# Side-chain changes in a minibinder against pig CD59

The target is the UPAR/Ly6 domain of pig CD59, a glycoprotein that protects cells from complement attack.

Target sequence: LQCYNCINPAGSCTTAMNCSHNQDACIFVEAVPPKTYYQCWRFDECNFDFISRNLAEKKLKYNCCRKDLCNKSDATIS

Starting binder, 83 residues: NNGDDDYILAIAFEHDGKIIDIYYDAKKDEYILEIYDYETQELISKKPLANMSEKEFEELEEIAKDMPELMRAARRNWRRKRQ

The two are predicted to dock like this:
């Protein structure tokens, strides 16, 4: 699985990485105050408790997905 | 939909000792509101967002006013489900 891997890029995240065996998801997080995160993640840890603790963010929008490079800032609700 | 259902999209934050978690259920095309106790992580409530009254929804919007993009989408879905 490949995911975007950036912390608070000025524009679009263009850096990709190969995830570890135990990372079956990509995550995008948008925190308040504004800061964005793009990284490999575990789908079973895609919830407020794990994300908030790992990123030290208390107010956030988060998106987890299971396809290569799916963690984009413009992920839309269909 | 070619397997794009394997995803989570949510807004979450702490308010008054509770975790407020609002996520999109793509299979039902609706938002779900879950409330947890912040200290214990115990689920207190789970209901479709559309079940909220207008007053309750306005209160939610005030609490989450610094996250307007998801709230606009949630409001649109809430109104549609109540027609």
């Amino acid at each position: 699985l490949q995911c975007y891997n950036c912390i608070n890029p000025a524009g679009s995240c263009t850096t990709a990485m190969n995830c570890s065996h135990n990372q079956d998801a990509c995550i995008f997080v948008e925190a308040v105050p504004p800061k964005t995160y793009y990284q490999c993640w575990r789908f079973d840890e895609c919830n407020f408790d794990f994300i908030s603790r790992n990123l030290a963010e208390k107010k956030l929008k988060y998106n987890c997905c299971r396809k290569d490079l799916c963690n984009k800032s413009d992920a839309t609700i269909s | 939909n070619n397997g794009d259902d394997d995803y989570i999209l949510a807004i979450a934050f702490e308010h008054d000792g509770k975790i407020i978690d609002i996520y999109y259920d793509a299979k039902k095309d609706e938002y779900i509101l879950e409330i947890y106790d912040y200290e214990t992580q115990e689920l207190i409530s789970k209901k479709p967002l559309a079940n909220m009254s207008e007053k309750e929804f306005e209160e939610l919007e005030e609490i989450a006013k610094d996250m307007p993009e998801l709230m606009r989408a949630a409001r649109r879905n809430w109104r549609r489900k109540r027609q």

The site centres on target strand L60–C65, flanked by loops and a helix bearing F48 and D49. The binder's first strand pairs with it through backbone hydrogen bonds from I8, A10 and A12. Each round modifies the reference, the best design so far. All structures and binding effects are computed, and none is measured experimentally.

1. G3Y replaces a binder loop glycine that grazes target K67. Predicted binding is reduced, and the change is dropped. The tyrosine finds no lasting partner, so it may cost the loop flexibility without offering anything in return.

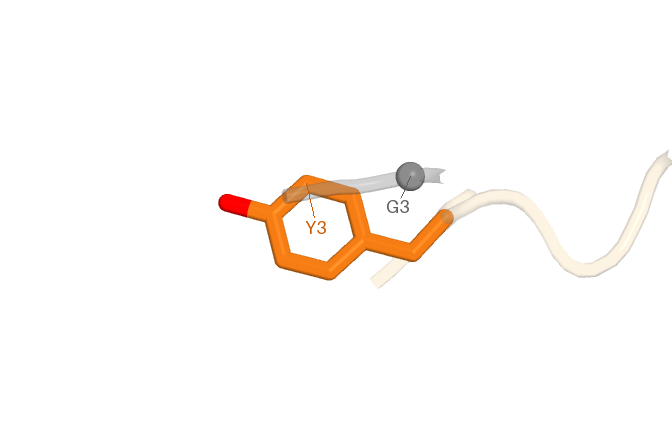
G3Y, with no target residue near enough to draw; close-ups show old side chains gray, new ones orange and target residues blue. Only one of the repeated predictions is pictured each time, with dashes for its possible hydrogen bonds; the text counts only contacts that most of the models share.

2. F13L, D21N and Q41M alter the first strand, second strand and a loop, where the original residues pack on target K59, hydrogen-bond to Y62 and touch D49, respectively. The predicted loss is large, and the reference stands. All three contacts persist, while binder M67 leaves target K59 and new backbone bonds form nearby. The contacts do not clearly explain the loss.

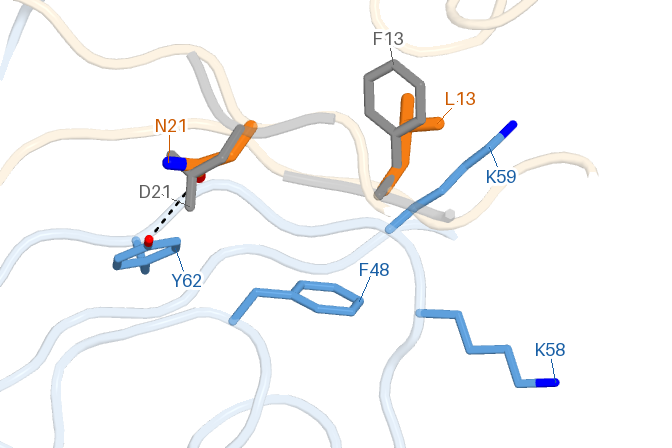
F13L and D21N with target F48, K58, K59 and Y62.

3. D21N returns at the hydrogen bond to target Y62, now with M52L at a loop position lacking stable target contact. Predicted binding is improved, and both changes enter the reference. N21 keeps the bond and L52 remains uninvolved. A neutral amide may be cheaper to shield from water than a carboxylate, although neither change is tested alone.

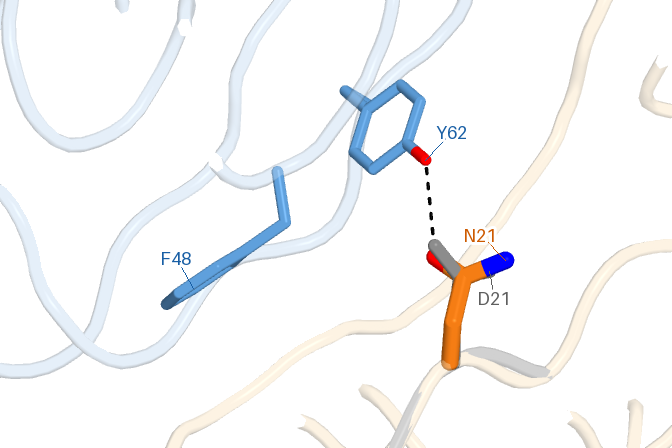
D21N with target F48 and Y62.

4. L70F enlarges a second-helix leucine resting against target E30, V32, L60 and K61. Predicted binding is essentially unchanged, so leucine stays. The phenylalanine gives up those contacts, but binder Y7 and L9 gain packing on target I77, which may compensate.

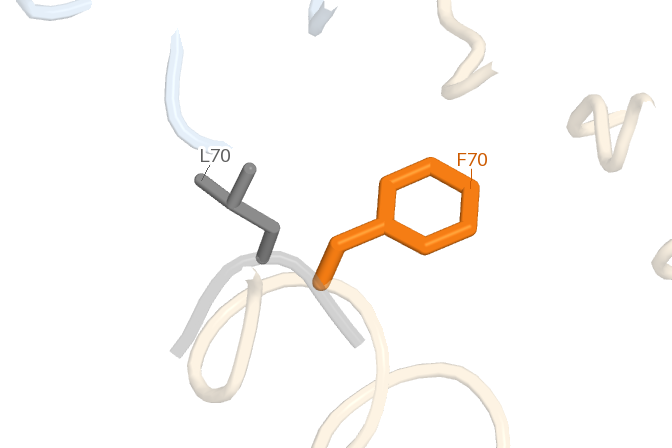
L70F, with the old binder overlaid on the new pose and no target residue within drawing range.

5. A10E changes a first-strand residue that bonds to and packs on target Y62. In the second helix, L70H replaces the leucine beside target L60 and K61, and R72H an arginine with no regular target partner. The set is predicted to destabilize the complex greatly and is discarded. No reliable binding arrangement emerges. A larger, charged residue at position 10 might disrupt strand pairing, though the histidines could contribute.

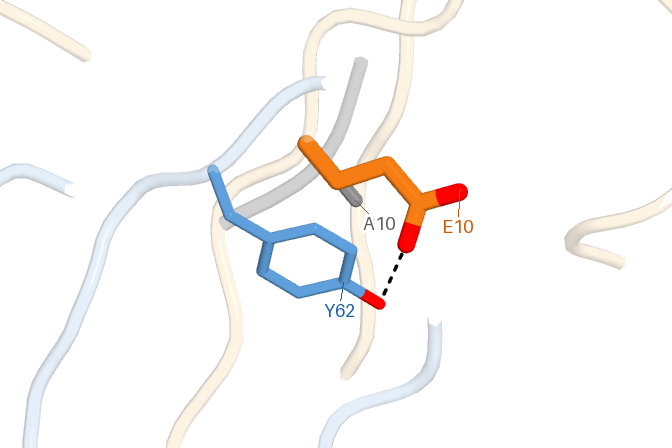
A10E with target Y62.

6. A10I and I11L alter strand neighbours touching target Y62 and K61, while Q41E alters the loop residue against target D49. Predicted binding is much weaker, and none is kept. The binder cannot be placed with confidence. Crowding by the branched isoleucine and repulsion between binder E41 and target D49 are both plausible causes.

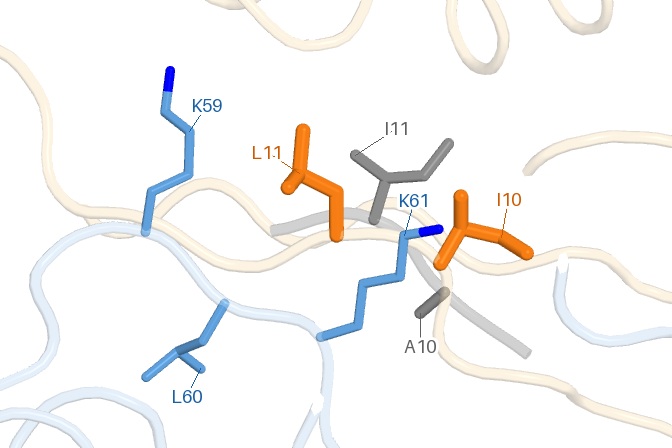
A10I and I11L with target K59, L60 and K61, the old binder overlaid on the new pose.

7. I8Y replaces a strand residue nestled against target F43, C46 and Y62, and L70K replaces the leucine contacting target E30, V32, L60 and K61. A large predicted loss leaves the reference in place. The model yields no dependable complex. Tyrosine may be too bulky for its hydrophobic patch, or lysine may sit poorly near target K61.

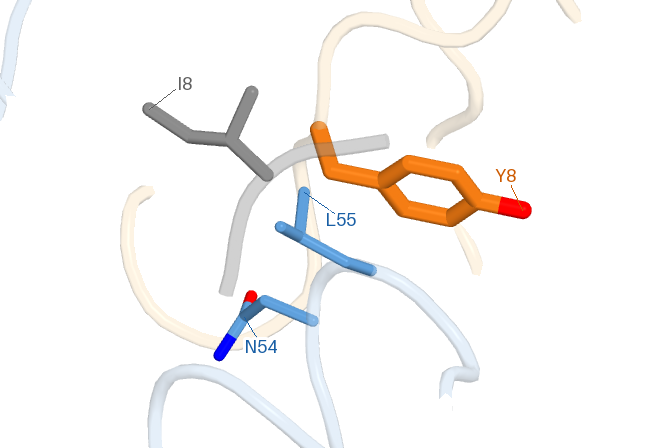
I8Y with target N54 and L55, the old binder overlaid on the new pose.

8. I19Y changes a second-strand contact with target F48, and Q41T the loop contact with D49. Predicted binding is sharply reduced, and both are dropped. The tyrosine additionally reaches target K58, and the threonine hydrogen-bonds to D49 and R53. However, binder I8 loses target Y62, and binder D66 and M67 lose packing on K59. The new contacts may come at the expense of the overall fit.

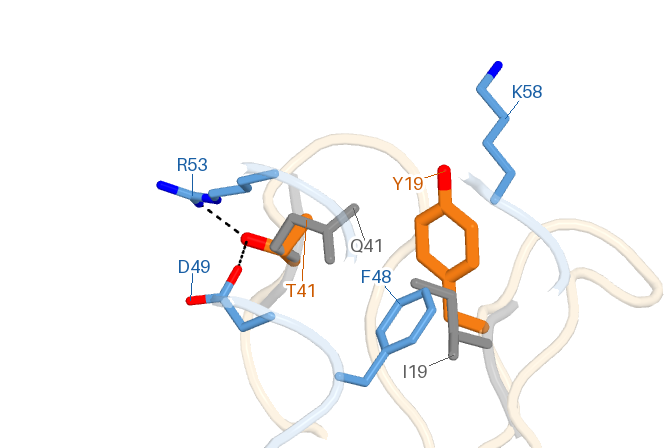
Q41T and I19Y with target F48, D49, R53 and K58, the old binder overlaid on the new pose.

9. I11W enlarges the first-strand residue lying against target K61. Predicted binding is slightly stronger, and the change joins the reference. Tryptophan keeps this contact as binder L70 relinquishes it. Its broad ring may cover the lysine's hydrocarbon stem a little better.

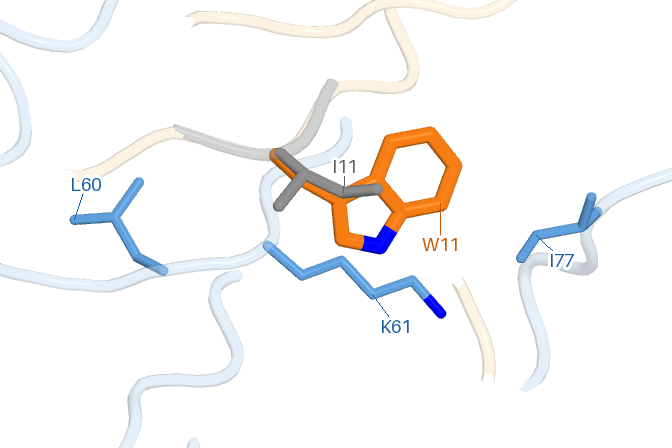
I11W with target L60, K61 and I77.

10. Q41M alone replaces the loop glutamine touching target D49. Predicted binding is about the same, and glutamine stays. Methionine preserves the packing, while new hydrogen bonds elsewhere may offset a lost salt bridge between binder D6 and target R66. Together with round 3, this casts suspicion on F13L in round 2, although the combination could be responsible.

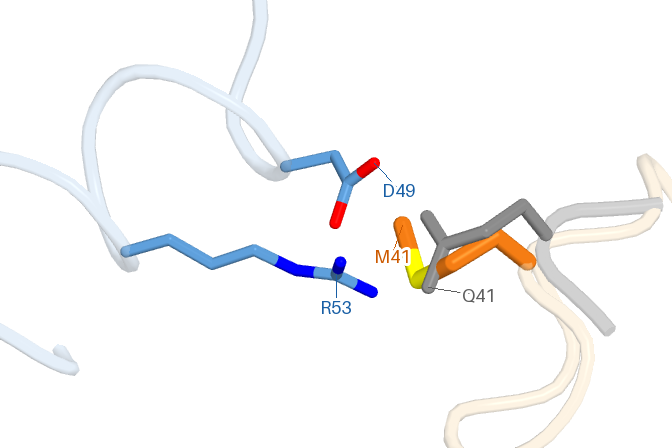
Q41M with target D49 and R53.

11. F13E replaces the ring on target K59, N21M the amide bonded to Y62, and M67L a loop residue against K59 and L60. Together they are predicted to destabilize the complex severely and are rejected. No trustworthy pose is available to inspect. Losing aromatic packing or the hydrogen bond could each matter, but the effects cannot be separated.

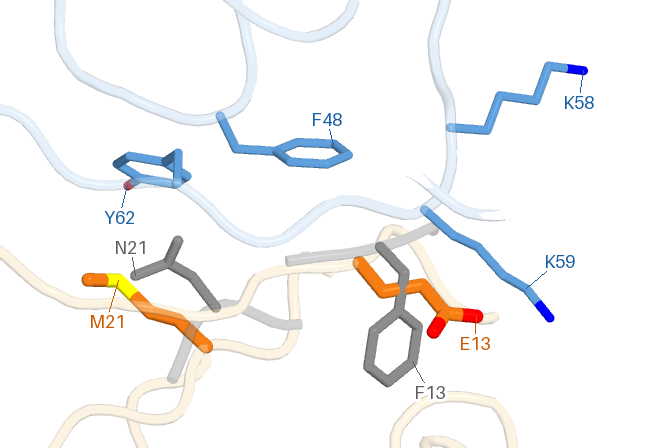
F13E and N21M with target F48, K58, K59 and Y62.

12. A10G removes the methyl group against target Y62, while D4Y and N77L alter loop and second-helix residues without persistent target contacts. The result is a predicted gain, and all three are carried forward. G10 retains the backbone bond, binder N21 now packs on target Y62, and binder M67 reaches K61. The new tyrosine only brushes target K67, and the leucine has no steady partner. Glycine may give target Y62 room to settle, consistent with rounds 5 and 6, but its contribution is not isolated.

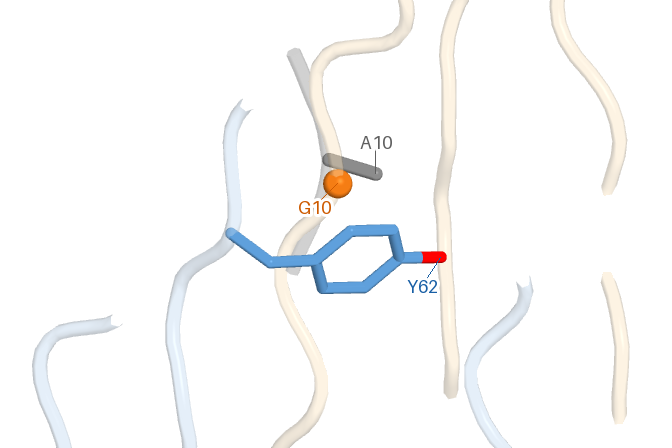
A10G with target Y62.

13. Y4E and W11E put acids in place of rings that skim target K67 and pack on K61, respectively. Predicted binding is effectively unchanged, and the reference holds. Binder E4 has no stable contact, whereas E11 still lies against target K61. Neither ring appears essential.

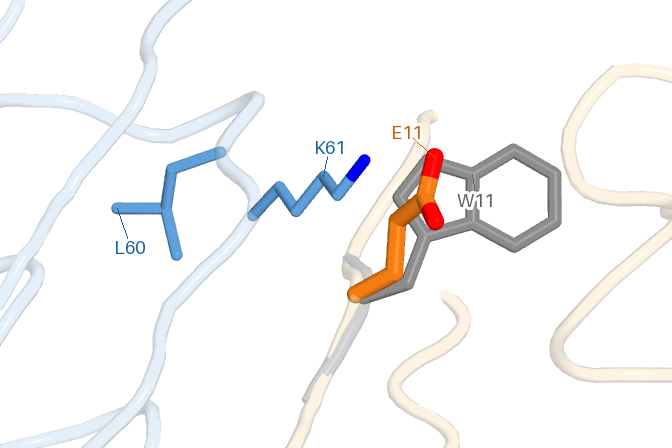
W11E with target L60 and K61.

14. Y4P replaces the loop tyrosine that lightly touches target K67. There is no clear predicted gain or loss, so tyrosine remains. Proline makes only glancing contact with target R66 and K67, suggesting a tolerant, peripheral position.

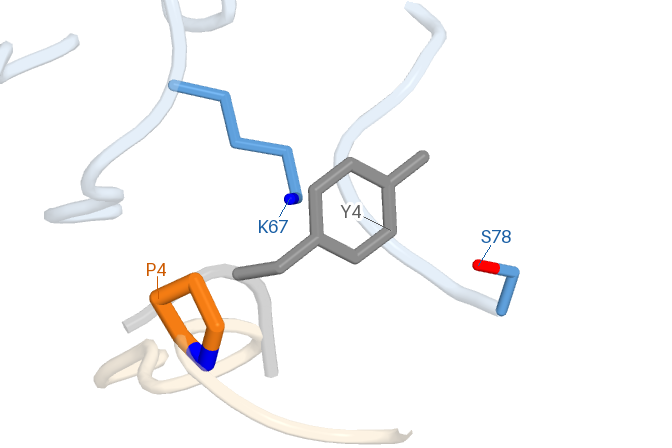
Y4P with target K67 and S78.

15. W11G removes the ring on target K61, and Q41M replaces a glutamine that now packs on F48 and hydrogen-bonds to D49 and S52. D66E lengthens a loop residue currently without a steady target partner. Predicted binding is roughly unchanged, and none is adopted. Glycine barely meets the target strand, methionine packs on target F48 and K58, and glutamate forms a backbone hydrogen bond with K61. These contacts and a new salt bridge from binder E14 to target K59 may balance what is lost.

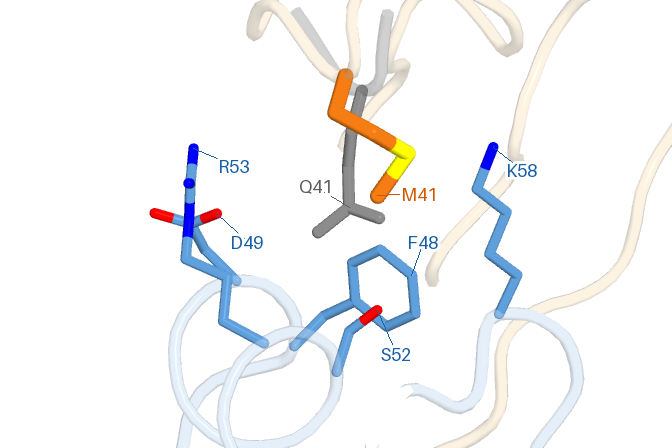
Q41M with target F48, D49, S52, R53 and K58.

The best design overall comes from round 12 and carries D4Y, A10G, I11W, D21N, M52L and N77L. Its predicted binding is much stronger than that of the starting binder, and its interface is modelled with confidence.

Final sequence: NNGYDDYILGWAFEHDGKIINIYYDAKKDEYILEIYDYETQELISKKPLANLSEKEFEELEEIAKDMPELMRAARRLWRRKRQ

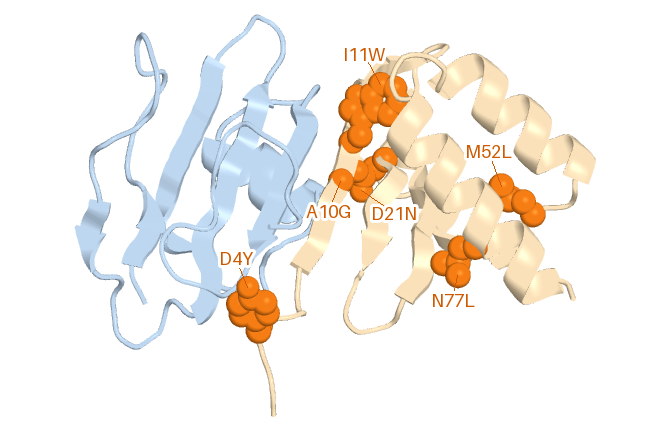
The final complex, with the target pale blue, the binder pale orange and side chains that differ from the start as orange spheres.

The predictions favor a binder strand whose positions 8, 10 and 12 pair with the backbone of target C64, Y62 and L60. The preferred side chains are isoleucine at 8 against target F43 and C46, and very small residues at 10 and 12. On the second strand, isoleucine at 19 covers target F48, while a neutral amide at 21 packs on and hydrogen-bonds to Y62. Tryptophan at 11 offers a slight predicted advantage but appears replaceable, position 4 is permissive, and position 41 accepts glutamine or methionine.

The predictions argue against tyrosine at 3. They also caution against bulk or charge at 10, tyrosine at 8 or 19, and removal of the phenylalanine at 13, although each of these warnings rests on changes made in combination.